# Design review: a minibinder for the Faba bean necrotic yellows virus capsid protein

Target capsid protein: MASKWNWSGTKGRRTPRRPYGRPYKSSVPTTRVVVHQSAVLKKDEVVGTEIKPEGDVARYKMKKVMLTCTLRMAPGELVNYLIVKCNSPISSWSAAFTSPALLVKESCQDMITIIAKGKVESNGVAGTDCTKSFNRFIKLGAGITQTQHLYVVLYTSVALKAVLEHRVYVEV

Starting 64-residue minibinder: HHYYVDMSPEAQEAMNLLRQIPPSEYSPEIIRVIDRIMSMDDDEPDEAWNALFDELIEVIRAEQ

Modelled complex:
Amino acid sequence: MASKWNWSGTKGRRTPRRPYGRPYKSSVPTTRVVVHQSAVLKKDEVVGTEIKPEGDVARYKMKKVMLTCTLRMAPGELVNYLIVKCNSPISSWSAAFTSPALLVKESCQDMITIIAKGKVESNGVAGTDCTKSFNRFIKLGAGITQTQHLYVVLYTSVALKAVLEHRVYVEV
Amino acid sequence: HHYYVDMSPEAQEAMNLLRQIPPSEYSPEIIRVIDRIMSMDDDEPDEAWNALFDELIEVIRAEQ
Repeated sequence: MASKWNWSGTKGRRTPRRPYGRPYKSSVPTTRVVVHQSAVLKKDEVVGTEIKPEGDVARYKMKKVMLTCTLRMAPGELVNYLIVKCNSPISSWSAAFTSPALLVKESCQDMITIIAKGKVESNGVAGTDCTKSFNRFIKLGAGITQTQHLYVVLYTSVALKAVLEHRVYVEV
Repeated sequence: HHYYVDMSPEAQEAMNLLRQIPPSEYSPEIIRVIDRIMSMDDDEPDEAWNALFDELIEVIRAEQ
């Protein structure tokens, strides 16, 4: 097997050698800046936010996402989350997802693909750190295009503040 | 199906370590390795992916 990126000669066994941080493909316009989004969520609310490239990029495929959501939680509180791909924009989160489990409602099952799900529970005691987080790195395969939507959807059992930060790699 | 989550032990460990650091506080070295991971060709073998996640782990741990 031959390698395209050989920084030093190799014999016998062949493996690709590439510099760290150098892409193997032609350069693409990318939105890799951490995008900070914050929201104050109400008790028992289902709310989503869209992950998309920053700026006026008209055509793209999102190929990778790295995201972190930071939550200010009291002990005994619950956040459920989904990361979803949608073929159409969601205009009402509660019309698309159940509370508290974030199941996709039947009327929306054809347009929504679940990419990842999880929960965050605060099991601490009074006076403990109430900041919790989740983070994900996701390869999106063929990519999510400008005609599709990538959402992070949260359910929260109490009013809380969430901060979502993400990096997105795109191809044009 | 073509969607993935962070699956390898190296990727999971790196993401667990990153969870402890606010993204606004990532060092330039952490950001550089993250950018390399994000720019990597999807077709690269698992060994190449794991090497970058190992580097990320090493950088984070060196700064703790």

The site lay mostly on the target's β-strands. It included nonpolar residues such as V33, M66, I115 and F137 alongside charged ones such as K64, K139, E165 and R167. All structures and binding effects here were computed and would need confirming by experiment.

## The binder's N-terminal segment and helical body

H2S replaced a loop histidine with no assignable contacts, since the starting design had no reliable docking position. Predicted binding was about as strong as before. The small polar serine left the placement unresolved, and the starting design remained the current lead.

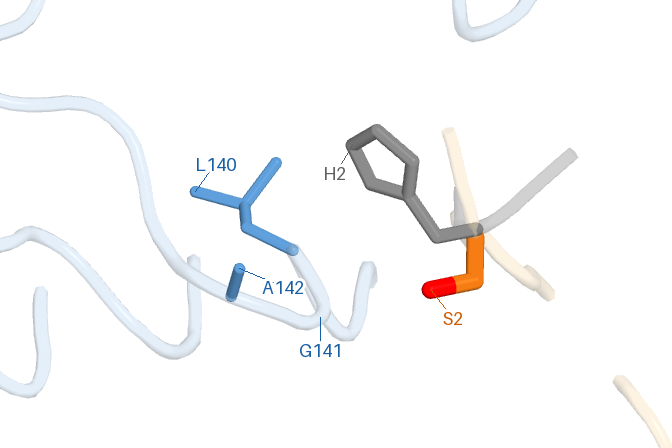
H2S is shown with target L140, G141 and A142, with the old side chain gray, the new one orange and target residues blue. Only one of the repeated predictions is pictured each time, with dashes for its possible hydrogen bonds; the description keeps to bonds found in a majority of the models.

E44I+A48D changed a loop glutamate and a helix 3 alanine, neither with a known partner. The pair did not appreciably move predicted binding. Relocating a negative charge and adding a hydrophobic group still gave no settled complex, and neither mutation was kept.

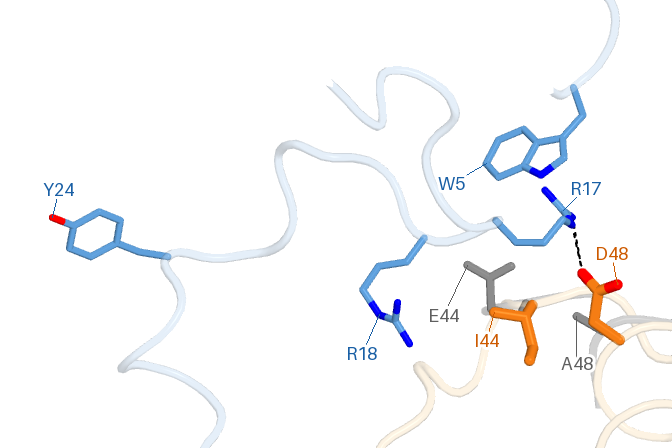
E44I+A48D is shown with target W5, R17, R18 and Y24.

D6W+I31W put tryptophans in place of a strand aspartate and a helix 2 isoleucine, both without defined contacts. This variant was predicted to bind better and became the current lead. The binder now had a defined position, yet neither tryptophan touched the target consistently, so their contacts did not explain the gain and neither could be credited alone.

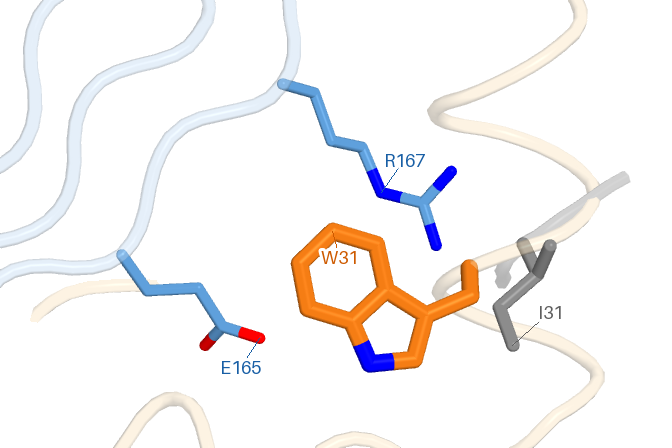
I31W is shown with target E165 and R167.

Y4E+D42S altered a strand residue whose backbone paired with target K139, and a loop aspartate that lay against K139 and formed a salt bridge with target K64. Computed binding stayed level, and the pair was dropped. E4 kept the backbone bond and added a salt bridge to K139, while S42 hydrogen-bonded to K139 but lost K64. One charge pair may have offset the other.

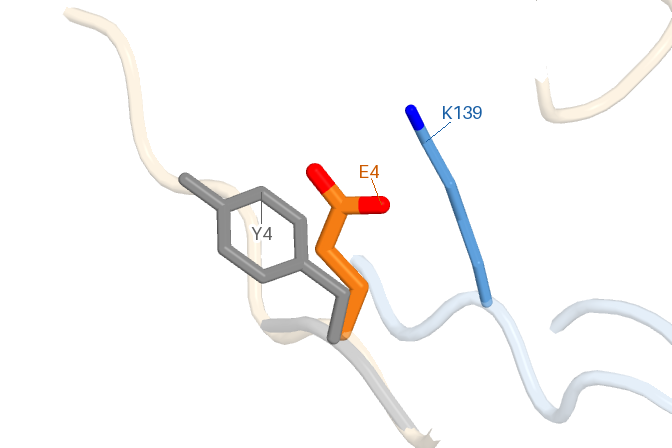
Y4E is shown with target K139.

## The hydrophobic patches and helices 2 and 3

Y3A removed a loop tyrosine's ring from target T113, I115 and L140. The bottom line was poorer predicted binding. The binder could no longer be placed reliably, probably because a methyl group was too small to cover this largely nonpolar patch.

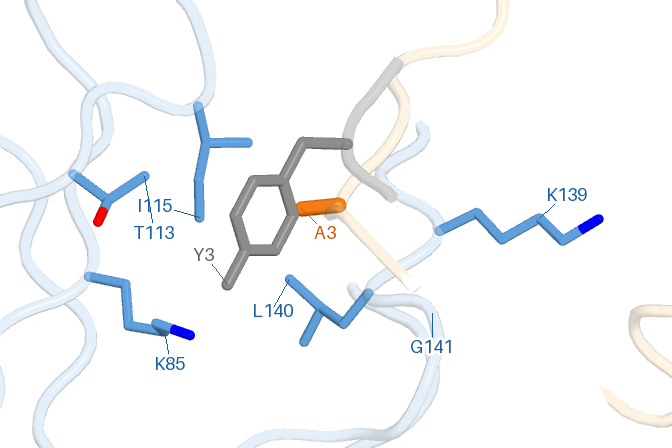
Y3A is shown with target K85, T113, I115, K139, L140 and G141.

F53I changed a helix 3 phenylalanine that rested against target F137. In this variant, the modelled association was weaker than in the current lead, and the docking became uncertain. Isoleucine is also hydrophobic, so the ring's reach and flat shape probably mattered.

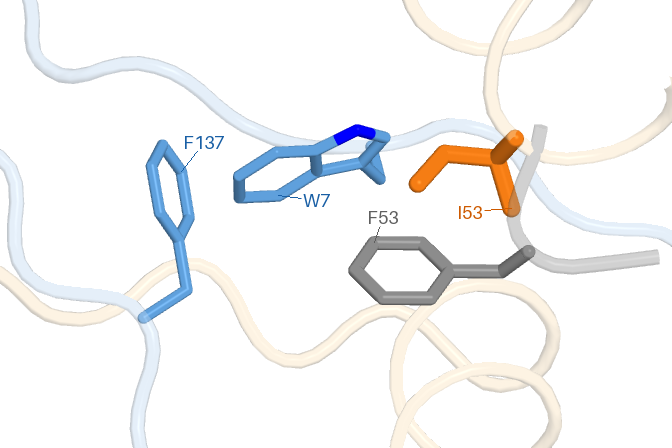
F53I is shown with target W7 and F137.

W31R+E58R placed arginines in helices 2 and 3, at positions with no lasting target contact. The pair impaired predicted binding and left no dependable placement. No direct contact accounted for this. Added positive charge may have suited the lysine- and arginine-bearing site poorly, but the mutations were not tested separately.

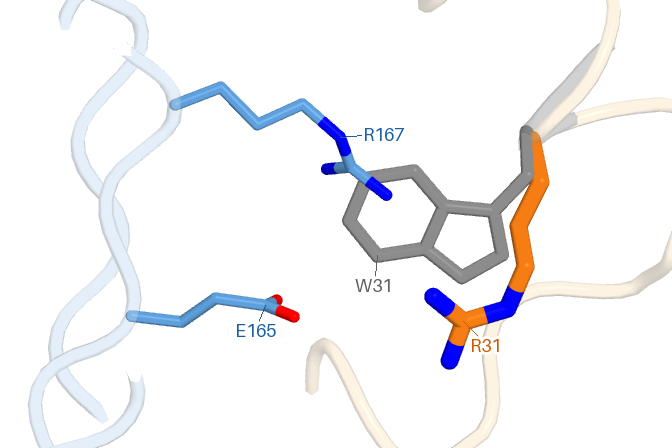
W31R is shown with target E165 and R167, with the old binder laid onto the new pose.

I37Q+A51N replaced a helix 2 isoleucine touching target F137 and a helix 3 alanine with no regular partner. The variant was expected to bind worse, and its position on the target was unresolved. A polar amide beside F137 was a plausible cause, although asparagine could also have destabilized helix 3. The current lead still carried only D6W+I31W.

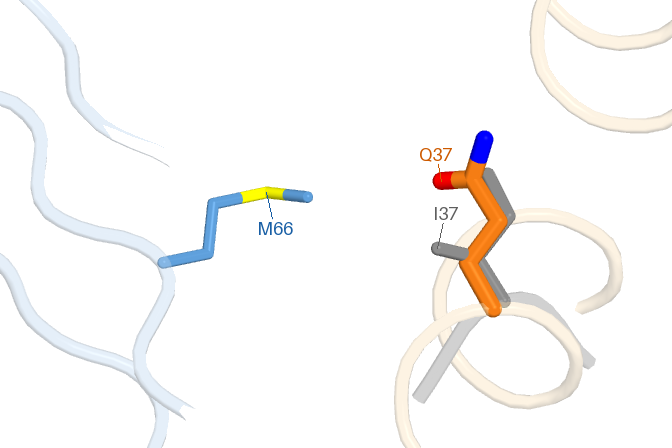
I37Q is shown with target M66, with the old binder laid onto the new pose.

## The loop between helices 1 and 2

P23V replaced a loop proline that made no persistent contact. Predicted binding rose sharply, and the variant became the current lead. V23 only grazed target E165 and R167, while binder M15 gained contact with target T68 and binder H2 lost its backbone bond to target G141. These small changes did not explain so large a gain.

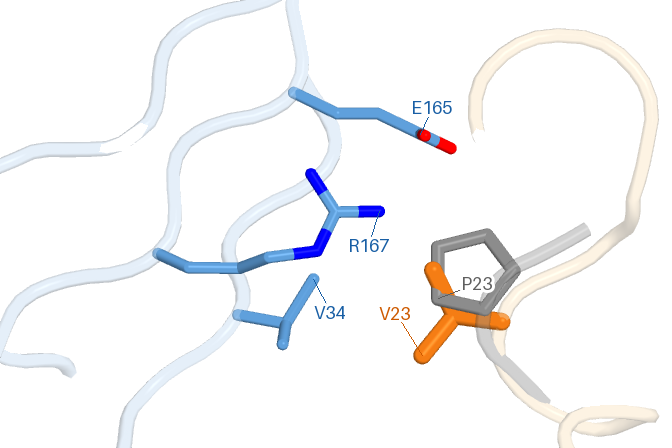
P23V is shown with target V34, E165 and R167, with the old binder laid onto the new pose.

Y26W enlarged a loop tyrosine that lay against target R167 and hydrogen-bonded to it. The result was much poorer computed binding, with no trustworthy docked arrangement. Tryptophan lacks the phenolic hydroxyl and is bulkier, so it probably could not reproduce that fit.

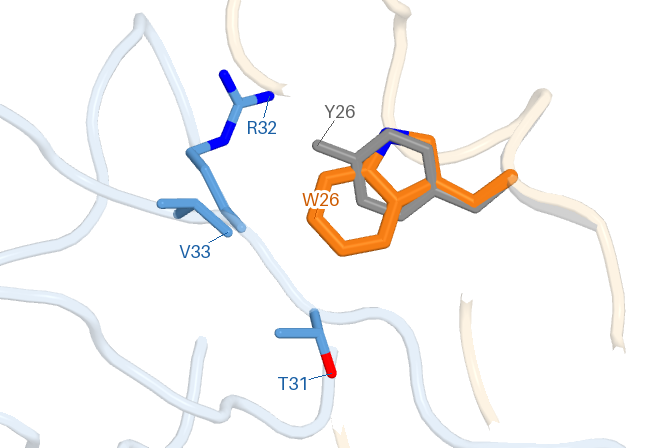
Y26W is shown with target T31, R32 and V33, with the old binder laid onto the new pose.

## The strand pairing and the surface around target K64

Y4K+W49F changed the strand tyrosine that paired with and leaned on target K139, plus a helix 3 tryptophan touching target K64, F137 and K139. The predicted association was far weaker than in the current lead. The binder shifted, K4 sat near the positive K139, F49 touched only K139, and binder W6 lost its backbone bond to F137. Charge repulsion was a likely contributor, given that glutamate had been tolerated at position 4, but neither mutation was isolated.

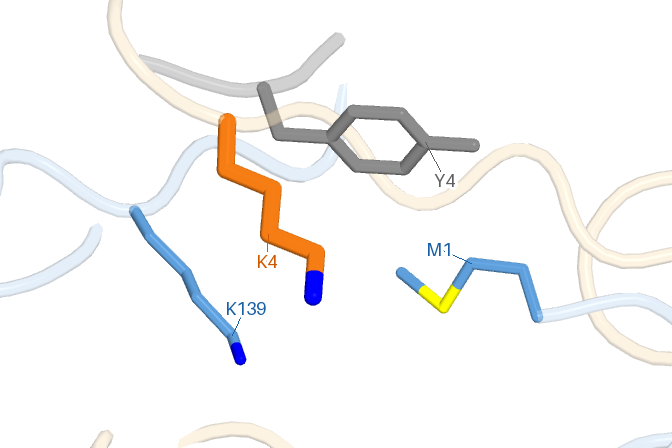
Y4K is shown with target M1 and K139.

W6M replaced the strand tryptophan, which by now touched target F137 and shared a backbone hydrogen bond with it. The mutation did not appreciably move modelled binding and was not kept. M6 preserved both interactions, while other contacts came and went. Backbone pairing needs no particular ring, which may explain why methionine sufficed.

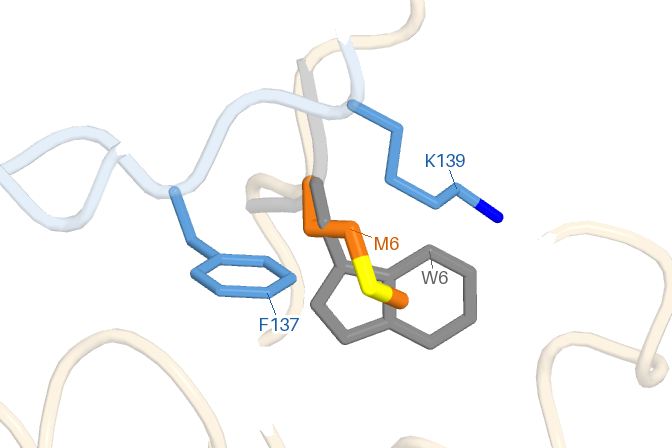
W6M is shown with target F137 and K139.

H1F+M7W changed loop residues on either side of the binder's strand, which touched target A142 and R136 respectively. The variant was predicted to bind about equally and was set aside. F1 reached target K85, I115 and I144, and binder W7 met target S8. Binder Y26 and M38 lost some packing, however, which may have cancelled any benefit.

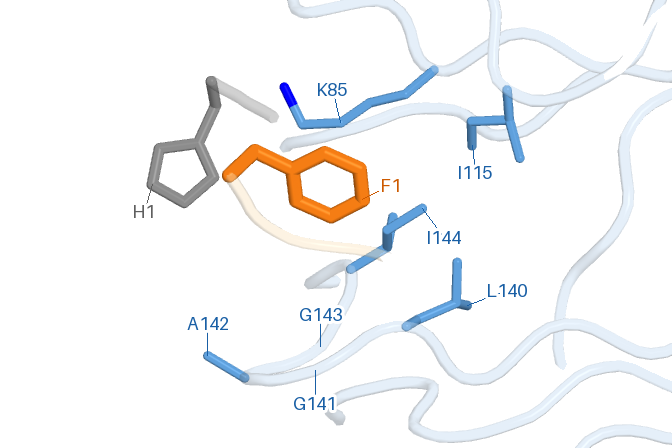
H1F is shown with target K85, I115 and L140 through I144.

W49E put an acid in place of the helix 3 tryptophan covering target K64, F137 and K139. Computed binding stayed level, and the current lead was unchanged. E49 only brushed K64, and the binder shifted so that its Y4 met target I115 and its W6 met target K64 and I138. That rearrangement may have compensated, suggesting that the large ring at position 49 was dispensable.

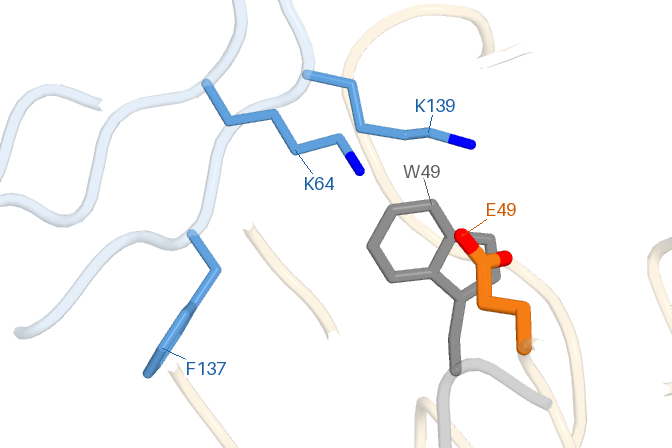
W49E is shown with target K64, F137 and K139.

D35N+W49M neutralized a helix 2 aspartate in faint contact with target R32 and replaced the same tryptophan over target K64, F137 and K139. The bottom line was improved predicted binding, and both mutations joined the current lead. N35 hydrogen-bonded to target T31, M49 retained contact with F137, and binder W6 gained contact with K139. The new hydrogen bond, methionine's flexible fit or both could have been responsible.

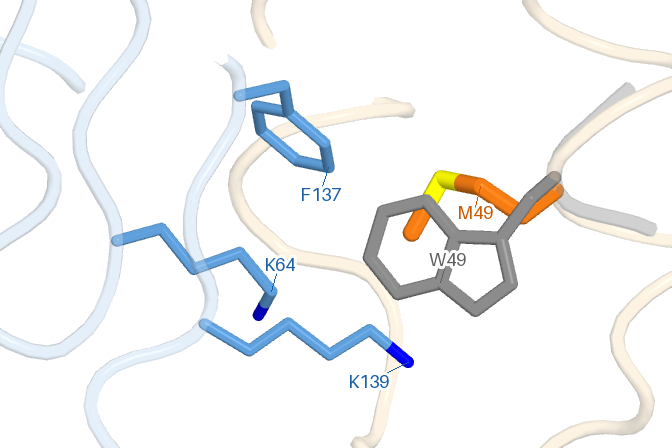
W49M is shown with target K64, F137 and K139.

## The loop beside target V33 and E165

V23P restored the original proline where valine had come to rest against target V33, V35 and E165. Predicted binding was about as strong as in the current lead, which kept its valine. P23 touched target V34 and E165, and binder W31 also reached V34. The earlier advantage of valine therefore seemed to depend on the surrounding sequence.

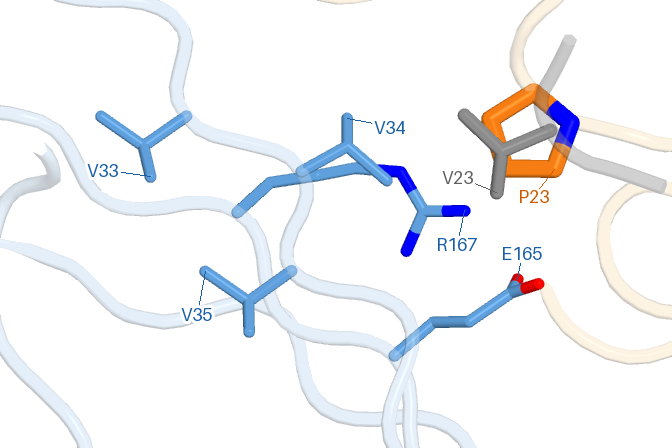
V23P is shown with target V33, V34, V35, E165 and R167.

## The interface as a whole

The best design carried D6W+P23V+I31W+D35N+W49M. It was predicted to bind far better than the starting design, with a confidently modelled interface.

Final sequence: HHYYVWMSPEAQEAMNLLRQIPVSEYSPEIWRVINRIMSMDDDEPDEAMNALFDELIEVIRAEQ

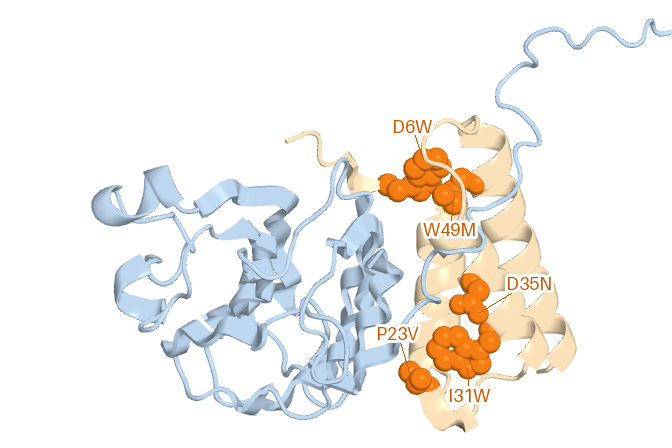
The whole final complex is shown with the target pale blue, the binder pale orange and side chains that differ from the start as orange spheres.

The predictions favored a hydrophobic cluster around target F137 and M66, supplied by binder M15, I37, M38, M49 and F53. Phenylalanine was preferred to isoleucine at position 53, while M15 and M38 were never varied. Beside this cluster, binder positions 4 and 6 paired through their backbones with target K139 and F137, and either tryptophan or methionine served at position 6.

Two binder tyrosines also appeared to carry the interface: Y3 covered the patch around target I115 and L140, and Y26 offered packing and a hydrogen bond to target R167. Asparagine at binder position 35 and methionine at 49 were favored as a pair, as were the tryptophans introduced at 6 and 31. Position 23 accepted valine or proline in the final background.

The predictions argued against trimming binder Y3, enlarging Y26 or removing the ring of F53. Paired mutations also suggested, less firmly, avoiding a positive charge at binder position 4 next to target K139, a polar side chain at 37, and arginines at 31 and 58.